# A nanobody against a Thoeris anti-defense 2-like protein

The target was a Thoeris anti-defense 2-like domain-containing protein from Pseudomonadota, possibly a single domain of it.

Target sequence: MQTFIGTKIIKAEPRDKNYGPPEHHGEPGYTVVYPDGYTSWSPKAAFEEAYRPSDGLPFGLAVEALKKGRRVARAGWNGSGMFLFLVPGSTFKVNRAPLLGIYPEGTEINYHSHIDMKTAQDTVVPWLASQTDVLADDWQIVD

Starting nanobody: EVQLVESGGGLVQAGGSLRLSCVASGITFFKGRQAWYRQPPGNERDWVATIGAIRTNYADSVKGRFTVSRDNAKNTLYLQMNSLEPEDTATYYCWDFRHLIWGQGTLVTVSS

Structure prediction before any mutation:
């Protein structure tokens, strides 16, 4: 057996079990809708171990959401309209300064992906994660 | 201890209004997401409305008649129910998404 960790984004709502043998009705849990529309029911303990609400995420799940093209923010940030987004990498040929002064013209550059912040002042800056951001549990999907 | 307590339920005639309250202790509603659910007699608990930091959302069956609101200073969630119909008869529950907890419920009965 090999170890796996899940990273799916799903929709769910709390709902007591209401099908199968009647002696199992009323068990607390969640109705779960997967991205392809498949619907299932999960017991409360299993669901709450596997998933976190989209407005109370740890940083690791916020990063997985970024990789899926979602926007994320801290609930604790005091500026409105602030969020992070993933900028995909690109490849381009050097044709102007400052890179031209560093590389020969036409050199193909791998520009790596990175995370930017849209600021409260409607500007875009590179984002640097603090220890406080990384250890926070108040990350939200905001798109 | 963490607790959500609903109040304001009662008997009302069709076309009437009620205002439900849910007071939180041990947690804060501020910058969180809360919802109202209802359970009609003999039926499953159904979603009614959700309030977050920016948006509110309503089930189609209550749009235009019900309004969810929050007073952060009082740590209280409200549900204003207008133009009540017999189909609105249910026990109404408060839910906090971040802490995954229910209130105990308040009964609303709408008579014809």

The site combined strands and loops with a short stretch of helix. The nanobody's framework lay against target P14, R15 and N18, while CDR1 and CDR3 reached target E48, D55 and A75. Numbering runs sequentially along each chain, not by an antibody scheme.

All structures and binding effects described here were computed, not measured. Each candidate carried mutations in the nanobody and was compared with the template, the best design up to that point.

## CDR1 and CDR3 around target D55

The first candidate combined K31Y, R33N and W95F and was expected to be a much weaker binder. In the template, K31 hydrogen-bonded to the backbone of target A75, R33 formed a salt bridge with target D55, and W95 rested on target P14. Two positive charges and some ring surface were lost together, and no reliable pose emerged to separate their effects.

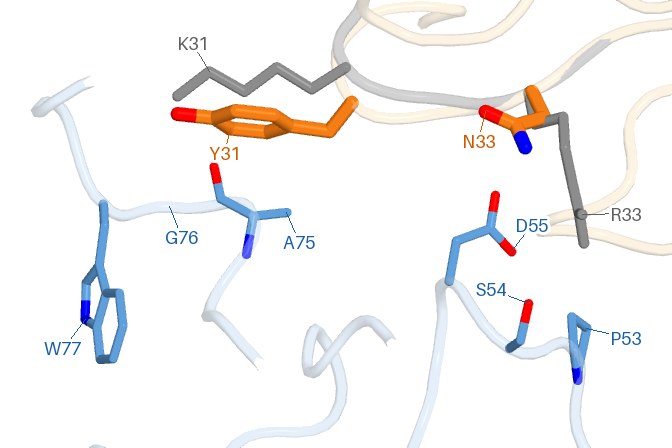
R33N and K31Y overlaid on the template's pose near target D55 and A75, with old side chains gray, new ones orange and target residues blue. Throughout, dashed lines are the polar contacts of just the one model drawn; the text follows the consensus of the predictions, so the two can differ.

With R33I and R98W, the modelled interaction became far weaker. Both arginines had engaged target D55, R33 through its salt bridge and R98 through a hydrogen bond to that residue's backbone. The new placement was uncertain, but hydrophobic replacements plausibly suited this acidic spot poorly.

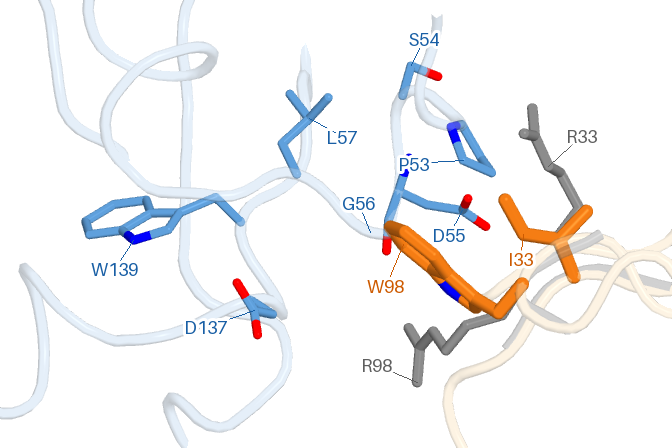
R33I and R98W overlaid on the template's pose near target S54, D55 and G56.

R33K with L100V also gave a much weaker predicted binder. Lysine preserved the charge facing target D55, while valine shortened the side chain that had leaned on target E48. Lost reach may have mattered, although the complex could not be modelled with confidence.

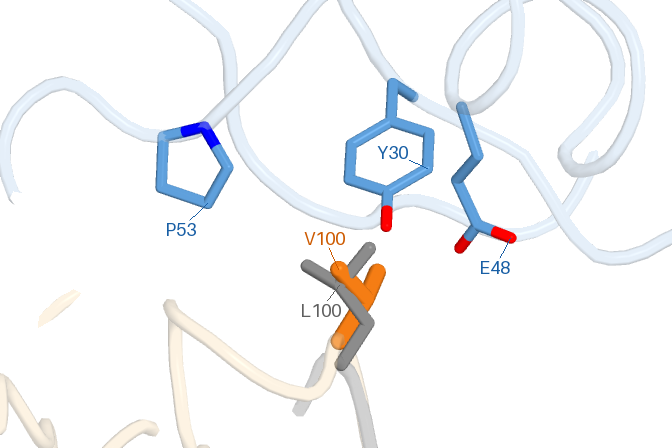
L100V beside target Y30, E48 and P53.

The pairing of K31L and F97L weakened the modelled interaction sharply. Leucine could not reproduce the side-chain hydrogen bond from K31 to target A75, whereas F97 had only grazed target P53. That made position 31 the likelier cause, with no dependable pose to confirm it.

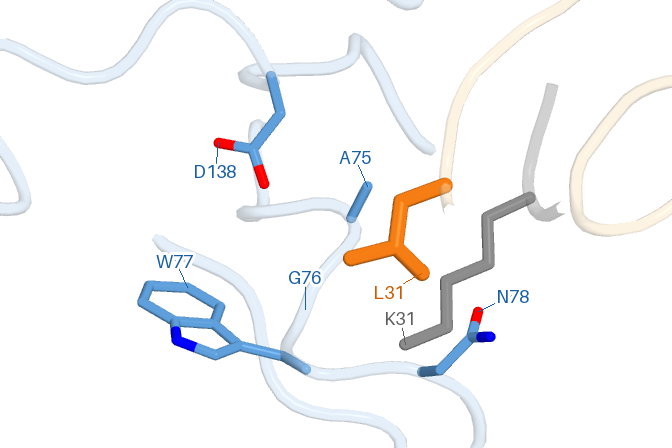
K31L beside target A75, G76 and W77.

A candidate carrying G32P and L100M was expected to bind more weakly. G32 had made only glancing contact with target D55, and L100 had lain against target E48. Proline may have restricted CDR1, or flexible methionine may have packed less well; the binding mode remained unresolved.

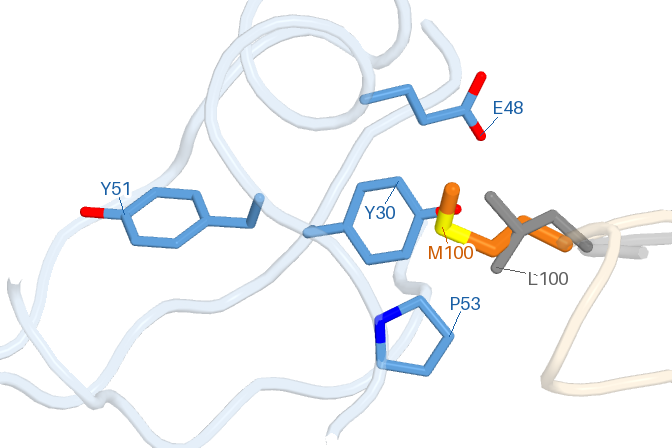
L100M among target Y30, E48, Y51 and P53.

## Position 97 and the neighbouring loops

G52N and F97N together made the modelled interaction stronger. Position 52 had no persistent target contact before or after, but N97 replaced a marginal touch on target P53 with a hydrogen bond to target D55. An amide probably suited this polar loop better than a phenyl ring. Binder K31, R98 and L100 gained packing on target A75, D55 and P53, respectively, although R33 lost its salt bridge. This candidate became the template.

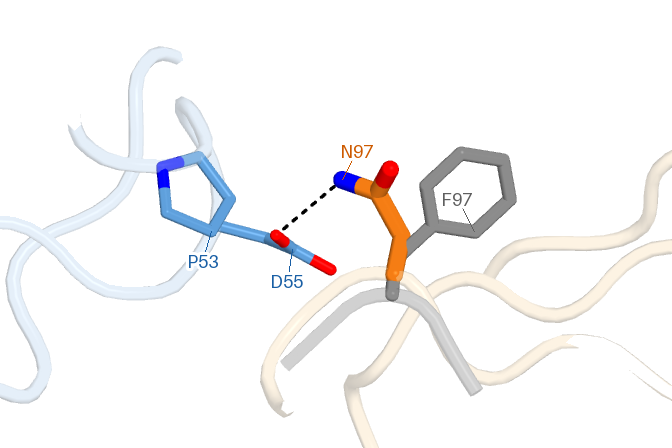
F97N beside target P53 and D55.

Introducing K31N, R33K and N97L produced a far weaker predicted binder, with no trustworthy pose. Template K31 had hydrogen-bonded to target A75, W77 and Q140, while both the R33 backbone and N97 bonded to target D55. Leucine at 97 had no polar side-chain group to continue that bond.

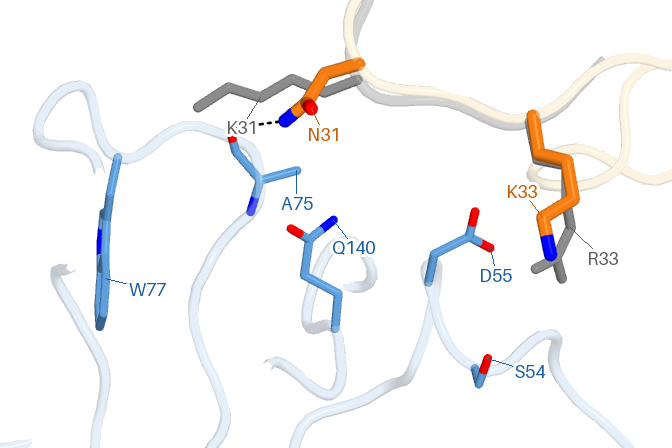
K31N and R33K near target D55, A75, W77 and Q140.

K31N and R33K alone left the modelled interaction essentially unchanged, and the template was retained. N31 lost the contacts with target A75 and W77, but the backbones at 31 and 33 kept their bonds to target Q140 and D55. Comparison with the previous candidate implicated N97L in that large loss, supporting the value of the asparagine.

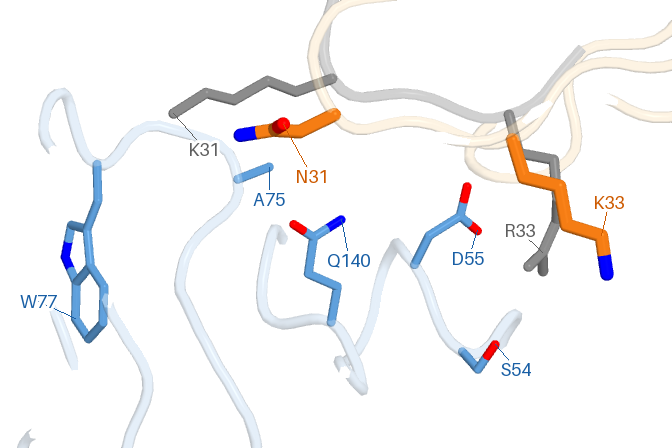
K31N and R33K with target S54, D55, A75, W77 and Q140.

## CDR1 between target D55, A75 and Q140

The combination of F30G, K31N and G32H was expected to be a stronger binder. Where glycine had scarcely reached target D55, H32 hydrogen-bonded to it and packed against both it and target A75, probably helped by a ring that offers polar atoms as well as surface. N31 kept the contacts with target A75 and Q140 but not W77, and position 30 still made no lasting contact.

The pose shifted as well. Binder R33 gained packing on target D55 and a bond to the target I141 backbone, and N52 met target V142, while Y37 left target P14 and E44 left target N18. No single mutation could be credited, and all three entered the template.

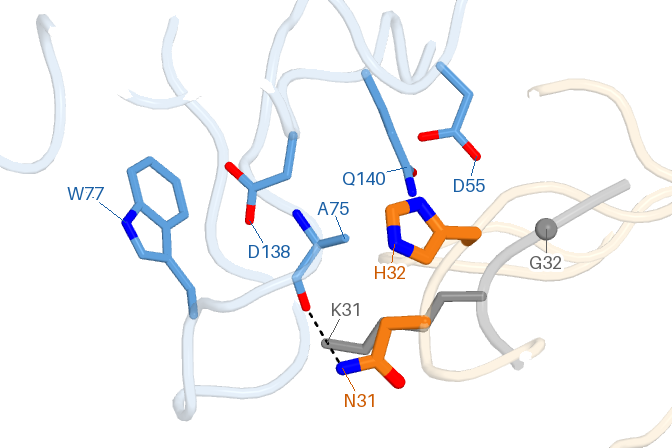
K31N and G32H near target D55, A75, W77 and Q140.

With R33K and Q34H, the modelled interaction strengthened again, and both mutations were carried forward. K33 preserved the arginine's contacts with target S54, D55 and I141 and added packing on target Q140, perhaps because its slimmer tip fitted better. Position 34 had no stable target contact in either form, though an indirect effect was possible. Binder E44 regained its bond to target N18, N97 traded one bond to target S54 for one to the target D55 backbone, and I54 lost contact with target A73.

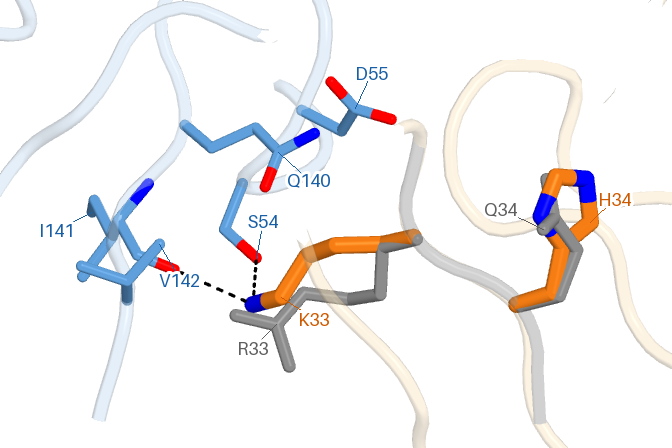
R33K and Q34H near target S54, D55, Q140 and I141.

## Contacts across the three loops

K33G, N52T and N97D yielded a much weaker predicted binder that could not be placed reliably. Glycine deleted the lysine side chain bridging target S54 and I141, and threonine altered the residue lying on target V142. N97 had bonded to the backbones of target S54 and D55; aspartate lacked its side-chain donor and may have been repelled by D55.

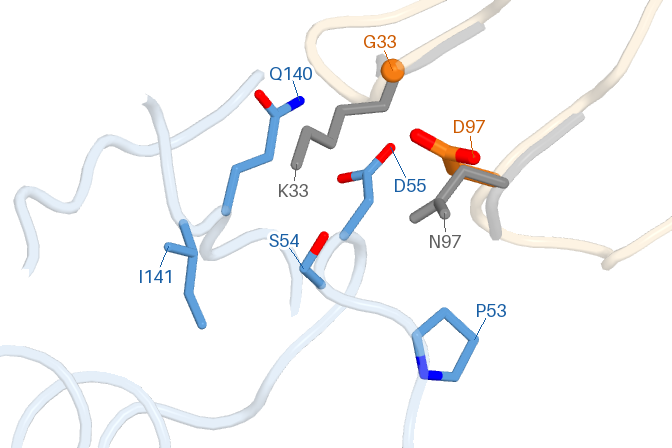
K33G and N97D overlaid on the template's pose near target S54, D55 and I141.

The modelled interaction was far weaker with N31Q, H32N and R55P. Glutamine lengthened the side chain against target A75, and asparagine removed the ring on target D55 and A75. Binder R55, though close to the like-charged target R71, had packed on target D143 and bonded to its backbone, which proline was unlikely to match. Without a convincing pose, these costs could not be separated.

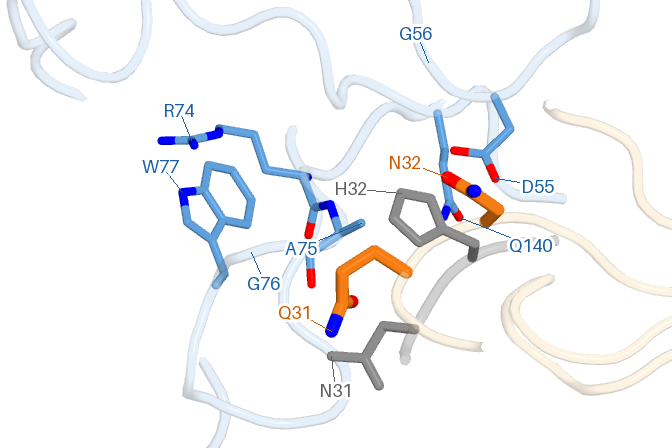
N31Q and H32N overlaid on the template's pose near target D55, A75 and Q140.

A candidate with N31R and L100M was expected to bind much more weakly, and its position on the target was uncertain. Arginine may have been too long for the place N31 occupied against target A75. Methionine replaced a branched side chain that had fitted against target E48 and P53.

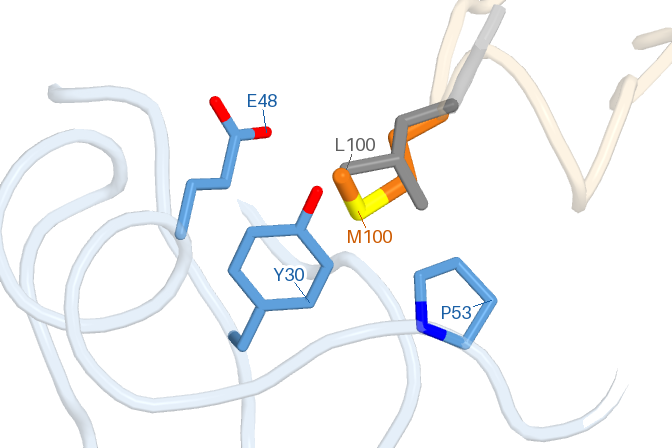
L100M beside target Y30, E48 and P53.

Combining K33F and L100Y greatly weakened the modelled interaction. Phenylalanine could not supply the side-chain hydrogen bonds of K33 to target S54 and I141, and tyrosine added bulk at target E48 and P53. These explanations remained tentative, since no clear binding mode was found.

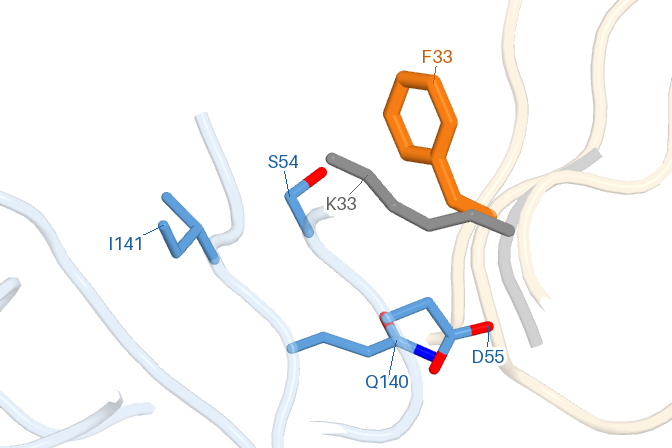
K33F overlaid on the template's pose among target S54, D55, Q140 and I141.

K33Y, I54R and L100F likewise gave a far weaker predicted binder with no credible pose. Rings again replaced the lysine near target D55 and the leucine on target E48 and P53. In addition, binder I54 had nestled against target G81, F83 and V142, a largely nonpolar patch that probably disfavored arginine.

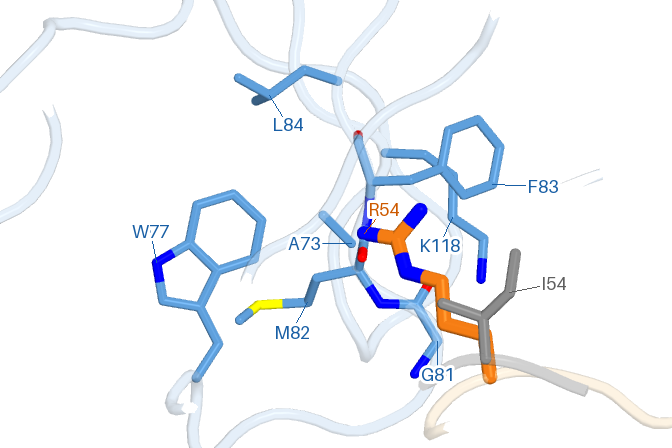
I54R overlaid on the template's pose near target G81, M82 and F83.

N31K and K33R restored two starting residues, and the modelled interaction became much weaker. K31 held none of the contacts N31 had made with target A75 and Q140, and R33 kept only the backbone bond to target D55. As the pose shifted, binder H32 lost its bond to target D55 and its packing on target A75. Binder E44 moved its packing from target R15 to N18, and W95 met target Y30, evidently without compensating. The reverse exchange had earlier been neutral, so the preference appeared to depend on the remodelled CDR1.

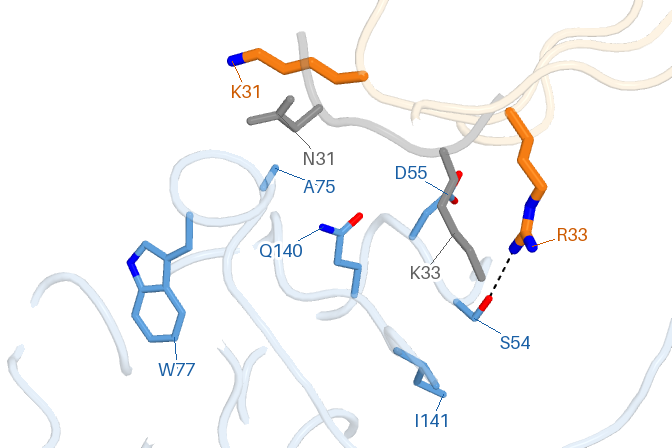
K33R and N31K near target S54, D55, A75, Q140 and I141.

## The interface as a whole

The best design was the template carrying F30G, K31N, G32H, R33K, Q34H, G52N and F97N. It was expected to be a far stronger binder than the starting nanobody, although its predicted interface was only moderately confident.

Final nanobody: EVQLVESGGGLVQAGGSLRLSCVASGITFGNHKHAWYRQPPGNERDWVATINAIRTNYADSVKGRFTVSRDNAKNTLYLQMNSLEPEDTATYYCWDNRHLIWGQGTLVTVSS

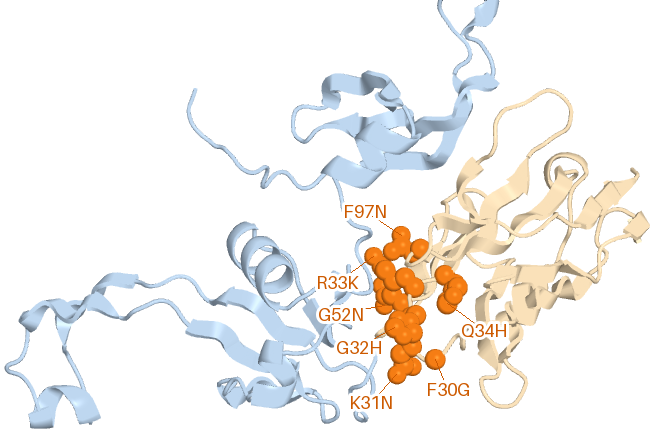
The final complex, with the target pale blue, the binder pale orange and side chains that differ from the start as orange spheres.

The predictions favored hydrogen-bonding side chains around target S54 and D55: histidine at binder position 32, lysine at 33 and asparagine at 97, with R98 packing alongside. Alongside H32 and K33, they preferred a compact asparagine at 31, against target A75 and Q140. Packing came from binder N52 on target V142, I54 on target G81, F83 and V142, and L100 on target E48 and P53. Binder W95 and W102 covered target P14, while acidic E44 paired with target R15.

The clearest substitution to avoid was leucine at 97. The predictions also disfavored candidates with aspartate at 97, glycine or hydrophobic residues at 33, longer side chains at 31 in the final loop, arginine at 54, proline at 32 or 55, or any tested replacement of L100. Because those mutations always came with others, their individual costs remained uncertain.